# Reading a minibinder's interface with prefoldin subunit 6

The target is prefoldin subunit 6 isoform X1 from Folsomia candida.

Target sequence: MQSAKEIEAMQNKFHAELEKFKIAQKKSEKLVRLNSQLETQLHENEMVKEELGFCKEDARVFKLVGDVLVPQSLTEARSNVVRRIEYIQNESKRNTELINTNKTELVGLRDSVTALEQELQKTQQASKVQ

Starting binder: SAAENLIGFGERLIRNNPELTEEEVALLRAIIEAAENGDPEGVARFGAEFNEAMEANKERPPDARIDARVDPDGRLHVLVTFYADGPPTPAELR

This is the structural model for those sequences.
Amino acid sequence: MQSAKEIEAMQNKFHAELEKFKIAQKKSEKLVRLNSQLETQLHENEMVKEELGFCKEDARVFKLVGDVLVPQSLTEARSNVVRRIEYIQNESKRNTELINTNKTELVGLRDSVTALEQELQKTQQASKVQ
Amino acid sequence: SAAENLIGFGERLIRNNPELTEEEVALLRAIIEAAENGDPEGVARFGAEFNEAMEANKERPPDARIDARVDPDGRLHVLVTFYADGPPTPAELR
Repeated sequence: MQSAKEIEAMQNKFHAELEKFKIAQKKSEKLVRLNSQLETQLHENEMVKEELGFCKEDARVFKLVGDVLVPQSLTEARSNVVRRIEYIQNESKRNTELINTNKTELVGLRDSVTALEQELQKTQQASKVQ
Repeated sequence: SAAENLIGFGERLIRNNPELTEEEVALLRAIIEAAENGDPEGVARFGAEFNEAMEANKERPPDARIDARVDPDGRLHVLVTFYADGPPTPAELR
């Protein structure tokens, strides 16, 4: 009776910790997907910046707003893409910091779950011998 | 010139995007060849085929679009569109 209640309490603690681990793992997967999206966006905007660098001053440049092409000066277009690249780079840096923080949390939760699993196994084996 | 700019753009697109399919690369090279040969109708035709191939690719969204036309005096006009997704309110919108 006392041993069965002790095992149940350990199982509840193990399951609670495992749930925390699953939540942190899902968050990590979301952050990794966001980082991949930011890398794609950075590549696209760096391509735009490179092509604007090859434009001559008489080039006609437009931006697409909805379905409408709006004329834009070459100087403004170059400035805007640089600012967009800087924004994406800053978001990527912030996202990477969050990934690293979450990775540290995942390691701690993994260790806690592993330790609880091993402790539970020892307690269950001792109970069977008795 | 439009042809020279398009040739440079096509070569850079191939170089910078190793994930392009063999069909997409072949169409870009056909566009480049037509531009080199002074074939503006070929540029327009292969451009349309390239756009269709890019839009048909289910594994990724299109990277670019090449809209080419020949005006009544025989001059080639090219509009290159880049697709860029991102978080809301980039500086470009100001």

All structures and binding effects here are computed predictions that only experiments could confirm.

## The binder's first helix and C-terminal region

Q: What happens with N16→E in the binder's helix 1 and Y83→F in the loop after strand 2?

A: The mutant ranks lower than the start. N16 hydrogen-bonds to the target's H43 and E50, while Y83 only grazes its E44. Glutamate may be repelled by E50, but the mutant has no reliable modelled placement, and neither replacement can be blamed alone.

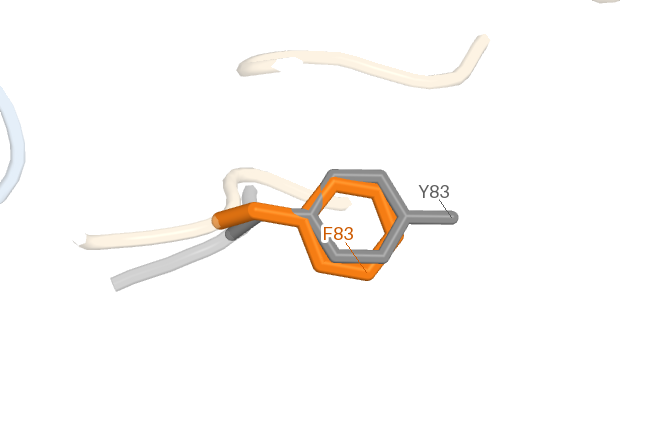
Y83→F laid onto the earlier pose, with the old side chain gray and the new one orange; target residues, blue in close-ups, are too distant to appear. Here and below, any dashes link polar atoms that lie close in one sampled model; the text follows the consensus of the predictions, so the two can differ.

Q: What about D85→K in that loop, with E92→Y in strand 3?

A: Predicted binding is reduced. D85 makes a backbone hydrogen bond with the target's E44, and E92 brushes its K63 and R84. Both replacements remove a negative charge, but the new contacts are uncertain and the cause stays open.

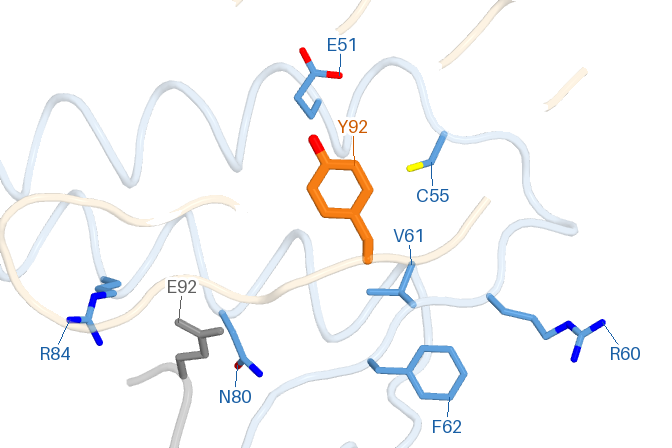
E92→Y laid onto the earlier pose, with target residues including R60, F62 and R84.

Q: How does the binder fare with F9→S in helix 1 and E92→N in strand 3?

A: It is less likely to bind, by the model. The F9 ring rests against the target's E51, a surface that small, polar serine probably cannot cover. No dependable arrangement emerges, and losing the charge of E92 may also contribute.

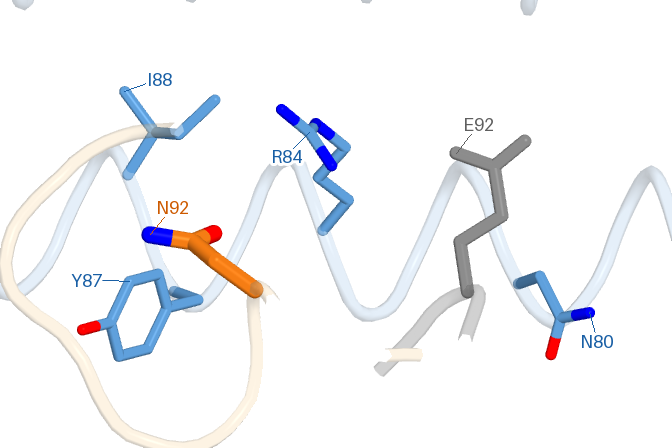
E92→N laid onto the earlier pose, with target N80, R84, Y87 and I88.

Q: What does the charge reversal R12→E do in helix 1?

A: It underperforms in silico. R12 lies against the target's E50 and F54 and forms a salt bridge with its E51. The mutant's placement is uncertain, but glutamate would plausibly turn that attraction into repulsion.

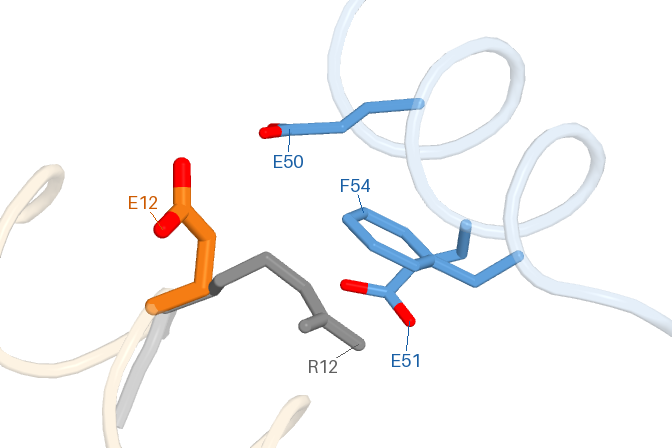
R12→E laid onto the earlier pose, with target E50, E51 and F54.

Q: And N16→Y in helix 1, combined with Y83→D in the loop?

A: This mutant ranks lower, so the start remains the working design. Tyrosine may be too bulky to reproduce asparagine's hydrogen bonds with the target's H43 and E50, and aspartate would bring a like charge near its E44. Without a trustworthy complex, both remain inferences.

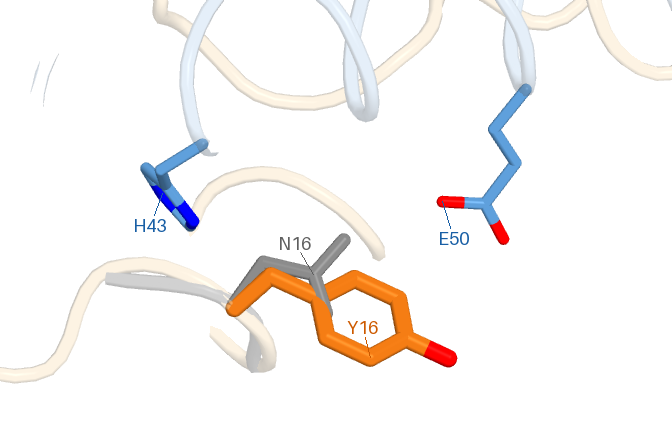
N16→Y laid onto the earlier pose, with target H43 and E50.

## Strand 3

Q: What follows from A91→I in the binder's strand 3?

A: Predicted binding is improved, and this becomes the working design. Alanine only skims the target's R83, whereas isoleucine, with the binder in a shifted position, nestles against its L52 and V61. A larger aliphatic side chain appears to suit this hydrophobic patch.

Elsewhere, the binder's D85, P88 and T89 gain contact with the target's Q41, L64 and V48, respectively, while P87 leaves the target's Y87.

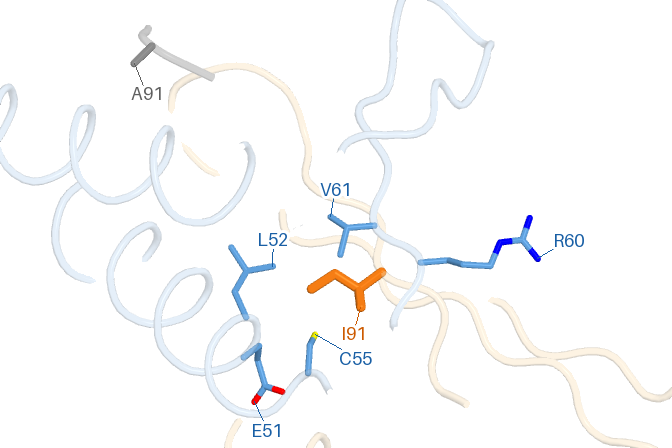
A91→I with the old binder laid onto the new pose, among target residues including L52, C55 and V61.

Q: Staying at that position, what does I91→E do?

A: The mutant is far less likely to bind, by the model, which cannot place it reliably. Isoleucine covers the target's L52 and V61. A carboxylate there would presumably give up water and get little back from these nonpolar neighbours.

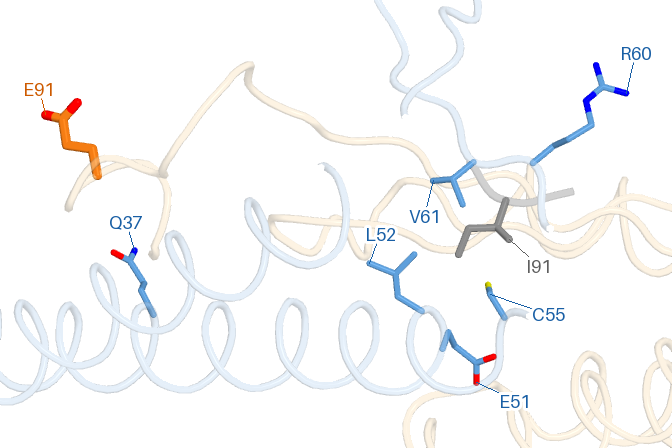
I91→E laid onto the earlier pose, with target residues including E51, L52 and V61.

## Helix 1 and the strands

Q: What is the effect of N16→V alone in helix 1?

A: Predicted binding is reduced. In the working design, N16 touches the target's M47 besides hydrogen-bonding to H43 and E50. Valine's contacts are unresolved, but its side chain cannot hydrogen-bond. Together with the glutamate and tyrosine mutants, this suggests a preference for a compact, neutral, polar residue.

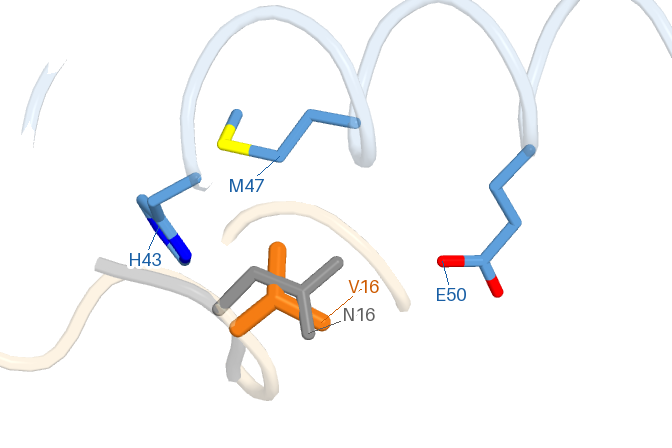
N16→V with target H43, M47 and E50.

Q: How does F9→L in the same helix compare?

A: Predicted binding is essentially unchanged, and the working design keeps F9. Leucine leans on the target's E51 as phenylalanine does, although the binder's N16 loses touch with the target's M47. Nonpolar bulk seems to be enough here, even without a ring.

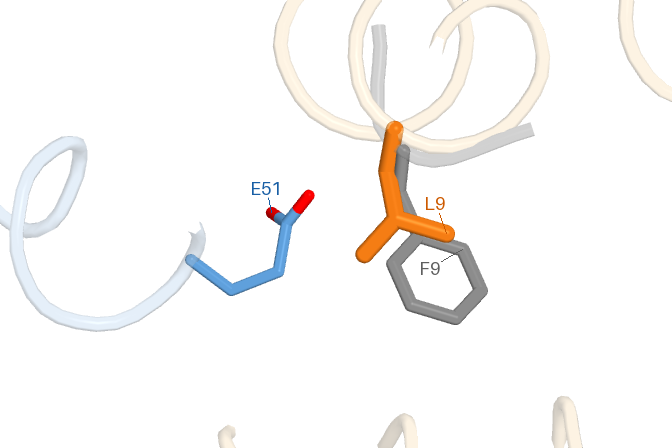
F9→L with target E51.

Q: What about L79→K in the binder's strand 2?

A: It is expected to be a much weaker binder. L79 sits against the target's F62, and the mutant finds no convincing placement. Lysine's charge may suit that hydrophobic contact poorly, or it may disturb the binder's own fold.

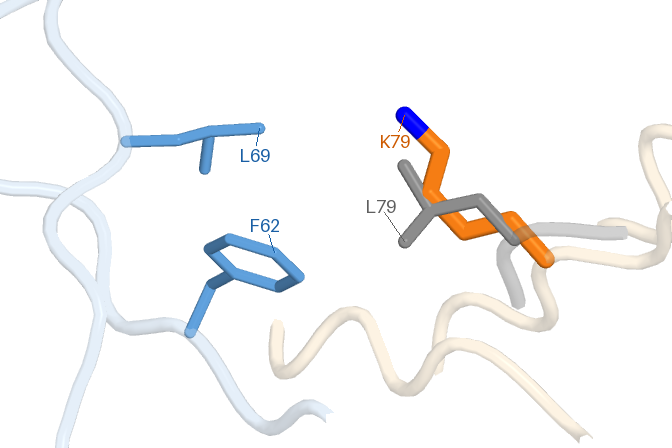
L79→K with target F62 and L69.

Q: Suppose both strands receive an aromatic residue, through L79→Y and I91→F?

A: The pair underperforms in silico. L79 meets the target's F62, and I91 its L52 and V61. The rings may fit these surfaces less well than aliphatic side chains, but their contacts are uncertain and their effects cannot be separated.

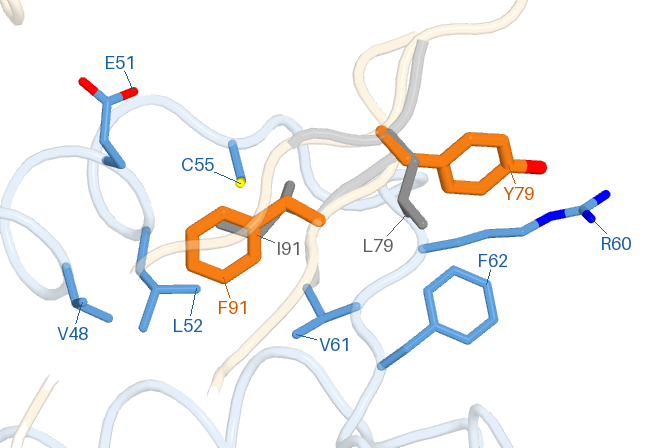
I91→F and L79→Y with target residues including L52, V61 and F62.

## The loops and helix 1

Q: What does D85→S do in the loop between strands 2 and 3?

A: It ranks about the same, and D85 stays. Serine keeps the contact with the target's Q41 and adds a backbone hydrogen bond with E44 and a hydrogen bond to N45. Extra bonds need not bring a net gain, perhaps because they replace bonds to water.

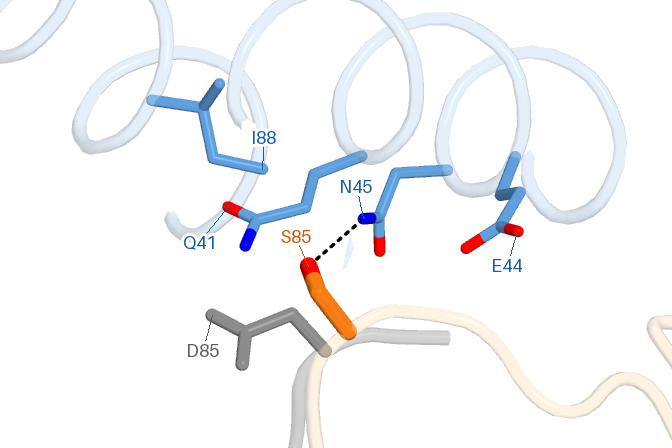
D85→S with target Q41, E44, N45 and I88.

Q: How does F9→R in helix 1 fare?

A: It ranks far lower. F9 lies against the target's E51, so arginine might seem to offer a salt bridge, yet no credible complex results. As the serine and leucine mutants also suggest, this position probably needs nonpolar bulk against the glutamate's carbon chain.

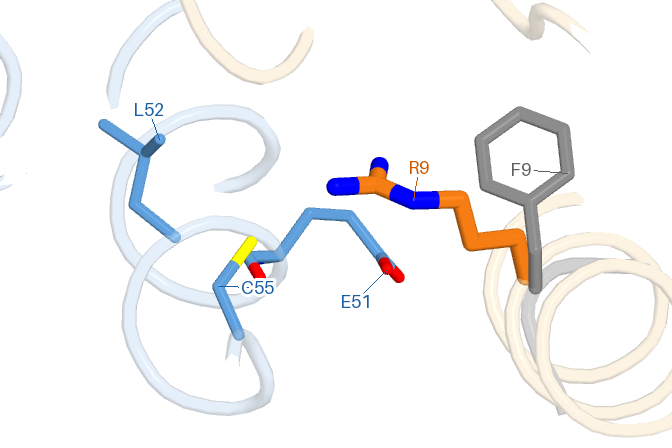
F9→R laid onto the earlier pose, with target E51, L52 and C55.

Q: What happens with D63→I, in another binder loop?

A: The mutant outperforms the working design in silico and takes its place. D63 holds a negative charge close to the target's E44. Isoleucine only brushes the target's M47, so relief of repulsion is a likelier explanation than its own packing. The binder's I91 also gains contact with the target's E51.

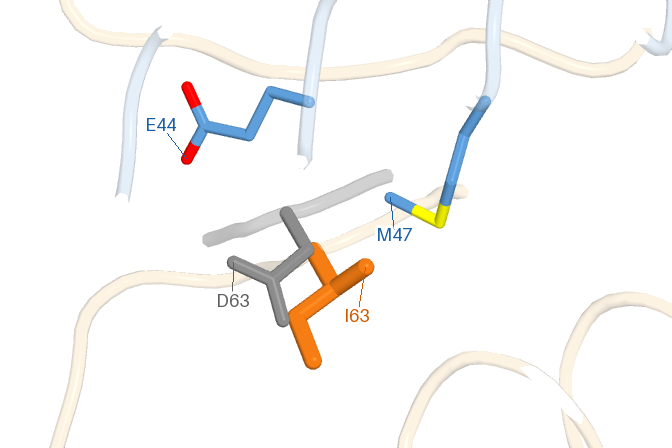
D63→I with target E44 and M47.

Q: And R12→M in helix 1, together with P88→M in the loop before strand 3?

A: Predicted binding is greatly reduced. Methionine cannot form R12's salt bridge with the target's E51, and replacing P88, which rests on the target's L64, may loosen the loop. The new arrangement is undetermined, and either replacement or both could be responsible.

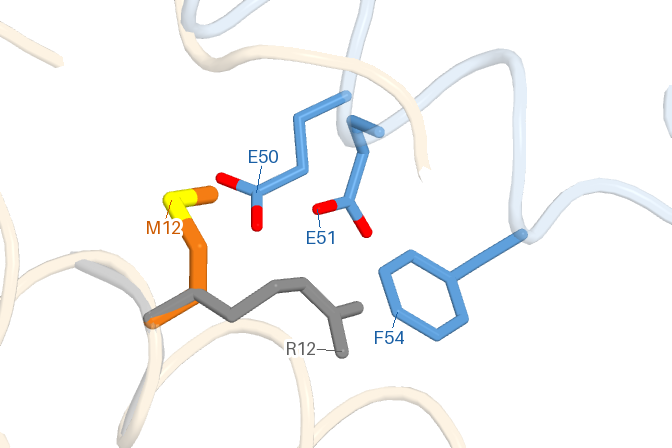
R12→M laid onto the earlier pose, with target E50, E51 and F54.

## Strands 2 and 3 and their connecting loop

Q: What comes of F82→I in strand 2, with Y83→K next door in the loop?

A: The mutant is expected to be a stronger binder, and both replacements are carried forward. I82 keeps phenylalanine's contacts with the target's M47, V48 and E51, while K83, like tyrosine, scarcely reaches its E44.

The binder's P88 gains a backbone-to-backbone hydrogen bond with the target's L64, and I91 reaches the target's C55, while T89 loses the target's V48. The smaller isoleucine may let the strands settle, or lysine may complement the acidic surface, but neither can be credited alone.

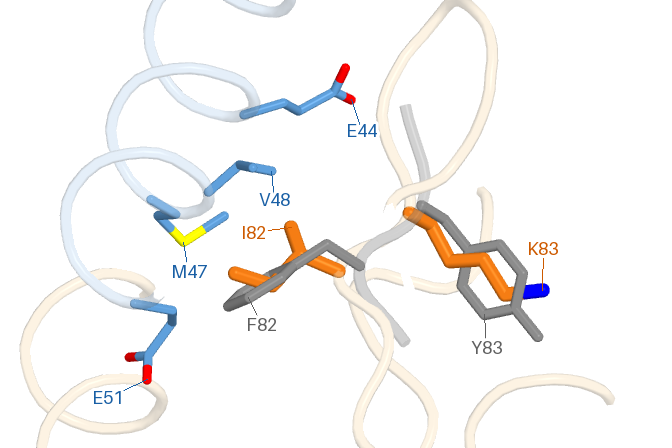
F82→I and Y83→K with target E44, M47, V48 and E51.

Q: What does P90→V do in strand 3?

A: It ranks higher and joins the working design. Both residues pair through the backbone with the target's F62 and lie against F62 and L69, so local contacts do not explain the gain. Valine's greater preference for β-strands may help.

Elsewhere, the binder's K83 forms a salt bridge with the target's E44, and P87 and T89 meet the target's V65 and V48, respectively. The binder's N16 and N17 lose contact with the target's M47, as does L79 with the target's F62.

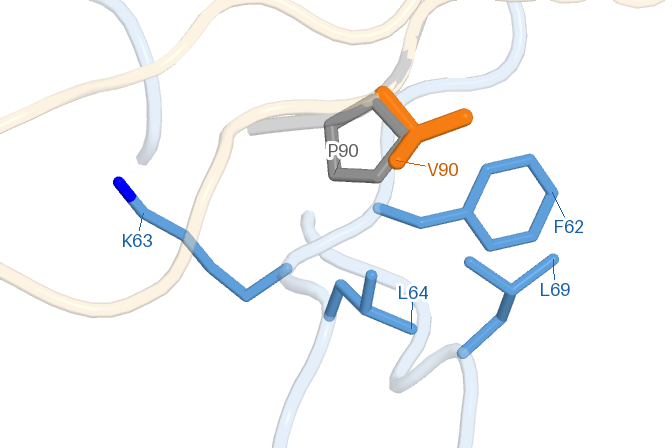
P90→V with target F62, K63, L64 and L69.

## The whole interface

The best design overall carries D63→I, F82→I, Y83→K, P90→V and A91→I. It ranks far higher than the start, and its interface is predicted with confidence.

Final binder: SAAENLIGFGERLIRNNPELTEEEVALLRAIIEAAENGDPEGVARFGAEFNEAMEANKERPPIARIDARVDPDGRLHVLVTIKADGPPTVIELR

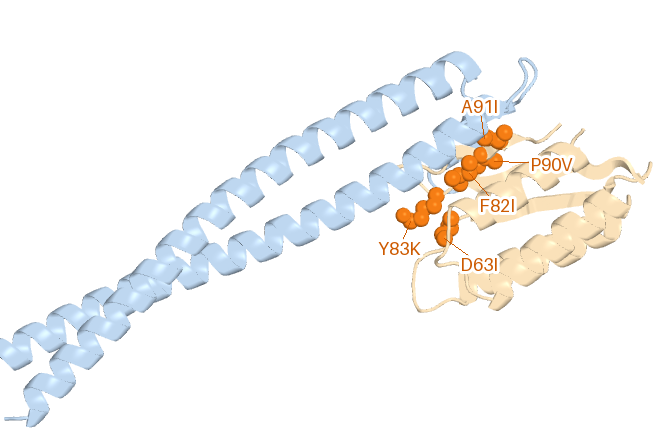
The final complex, with the target pale blue, the binder pale orange and the side chains that differ from the start as orange spheres.

Against this target, the predictions favor a binder strand that combines backbone pairing with aliphatic packing. The binder's P88, V90 and E92 hydrogen-bond to the backbone of the target's L64, F62 and R60, respectively. Valine at 90 covers the target's F62 and L69, isoleucine at 91 its E51, L52 and C55, and isoleucine at 82 its M47, V48 and E51.

Along the target's acidic helix, they favor positive and neutral polar partners. The binder's R12, R15 and K83 form salt bridges with the target's E51, E50 and E44, respectively, while asparagine at 16 hydrogen-bonds to its H43 and E50. Binder position 9 does best with phenylalanine or leucine, and 63 with isoleucine rather than aspartate. Position 85 accepts aspartate or serine. Leucine is the best residue tried at 79, although its target contact is absent from the final model.

The predictions disfavor arginine at binder position 9, lysine at 79 and glutamate at 91 especially strongly, each being a charge in place of a nonpolar side chain. They also argue against giving up the positive charge at 12 or the small amide at 16.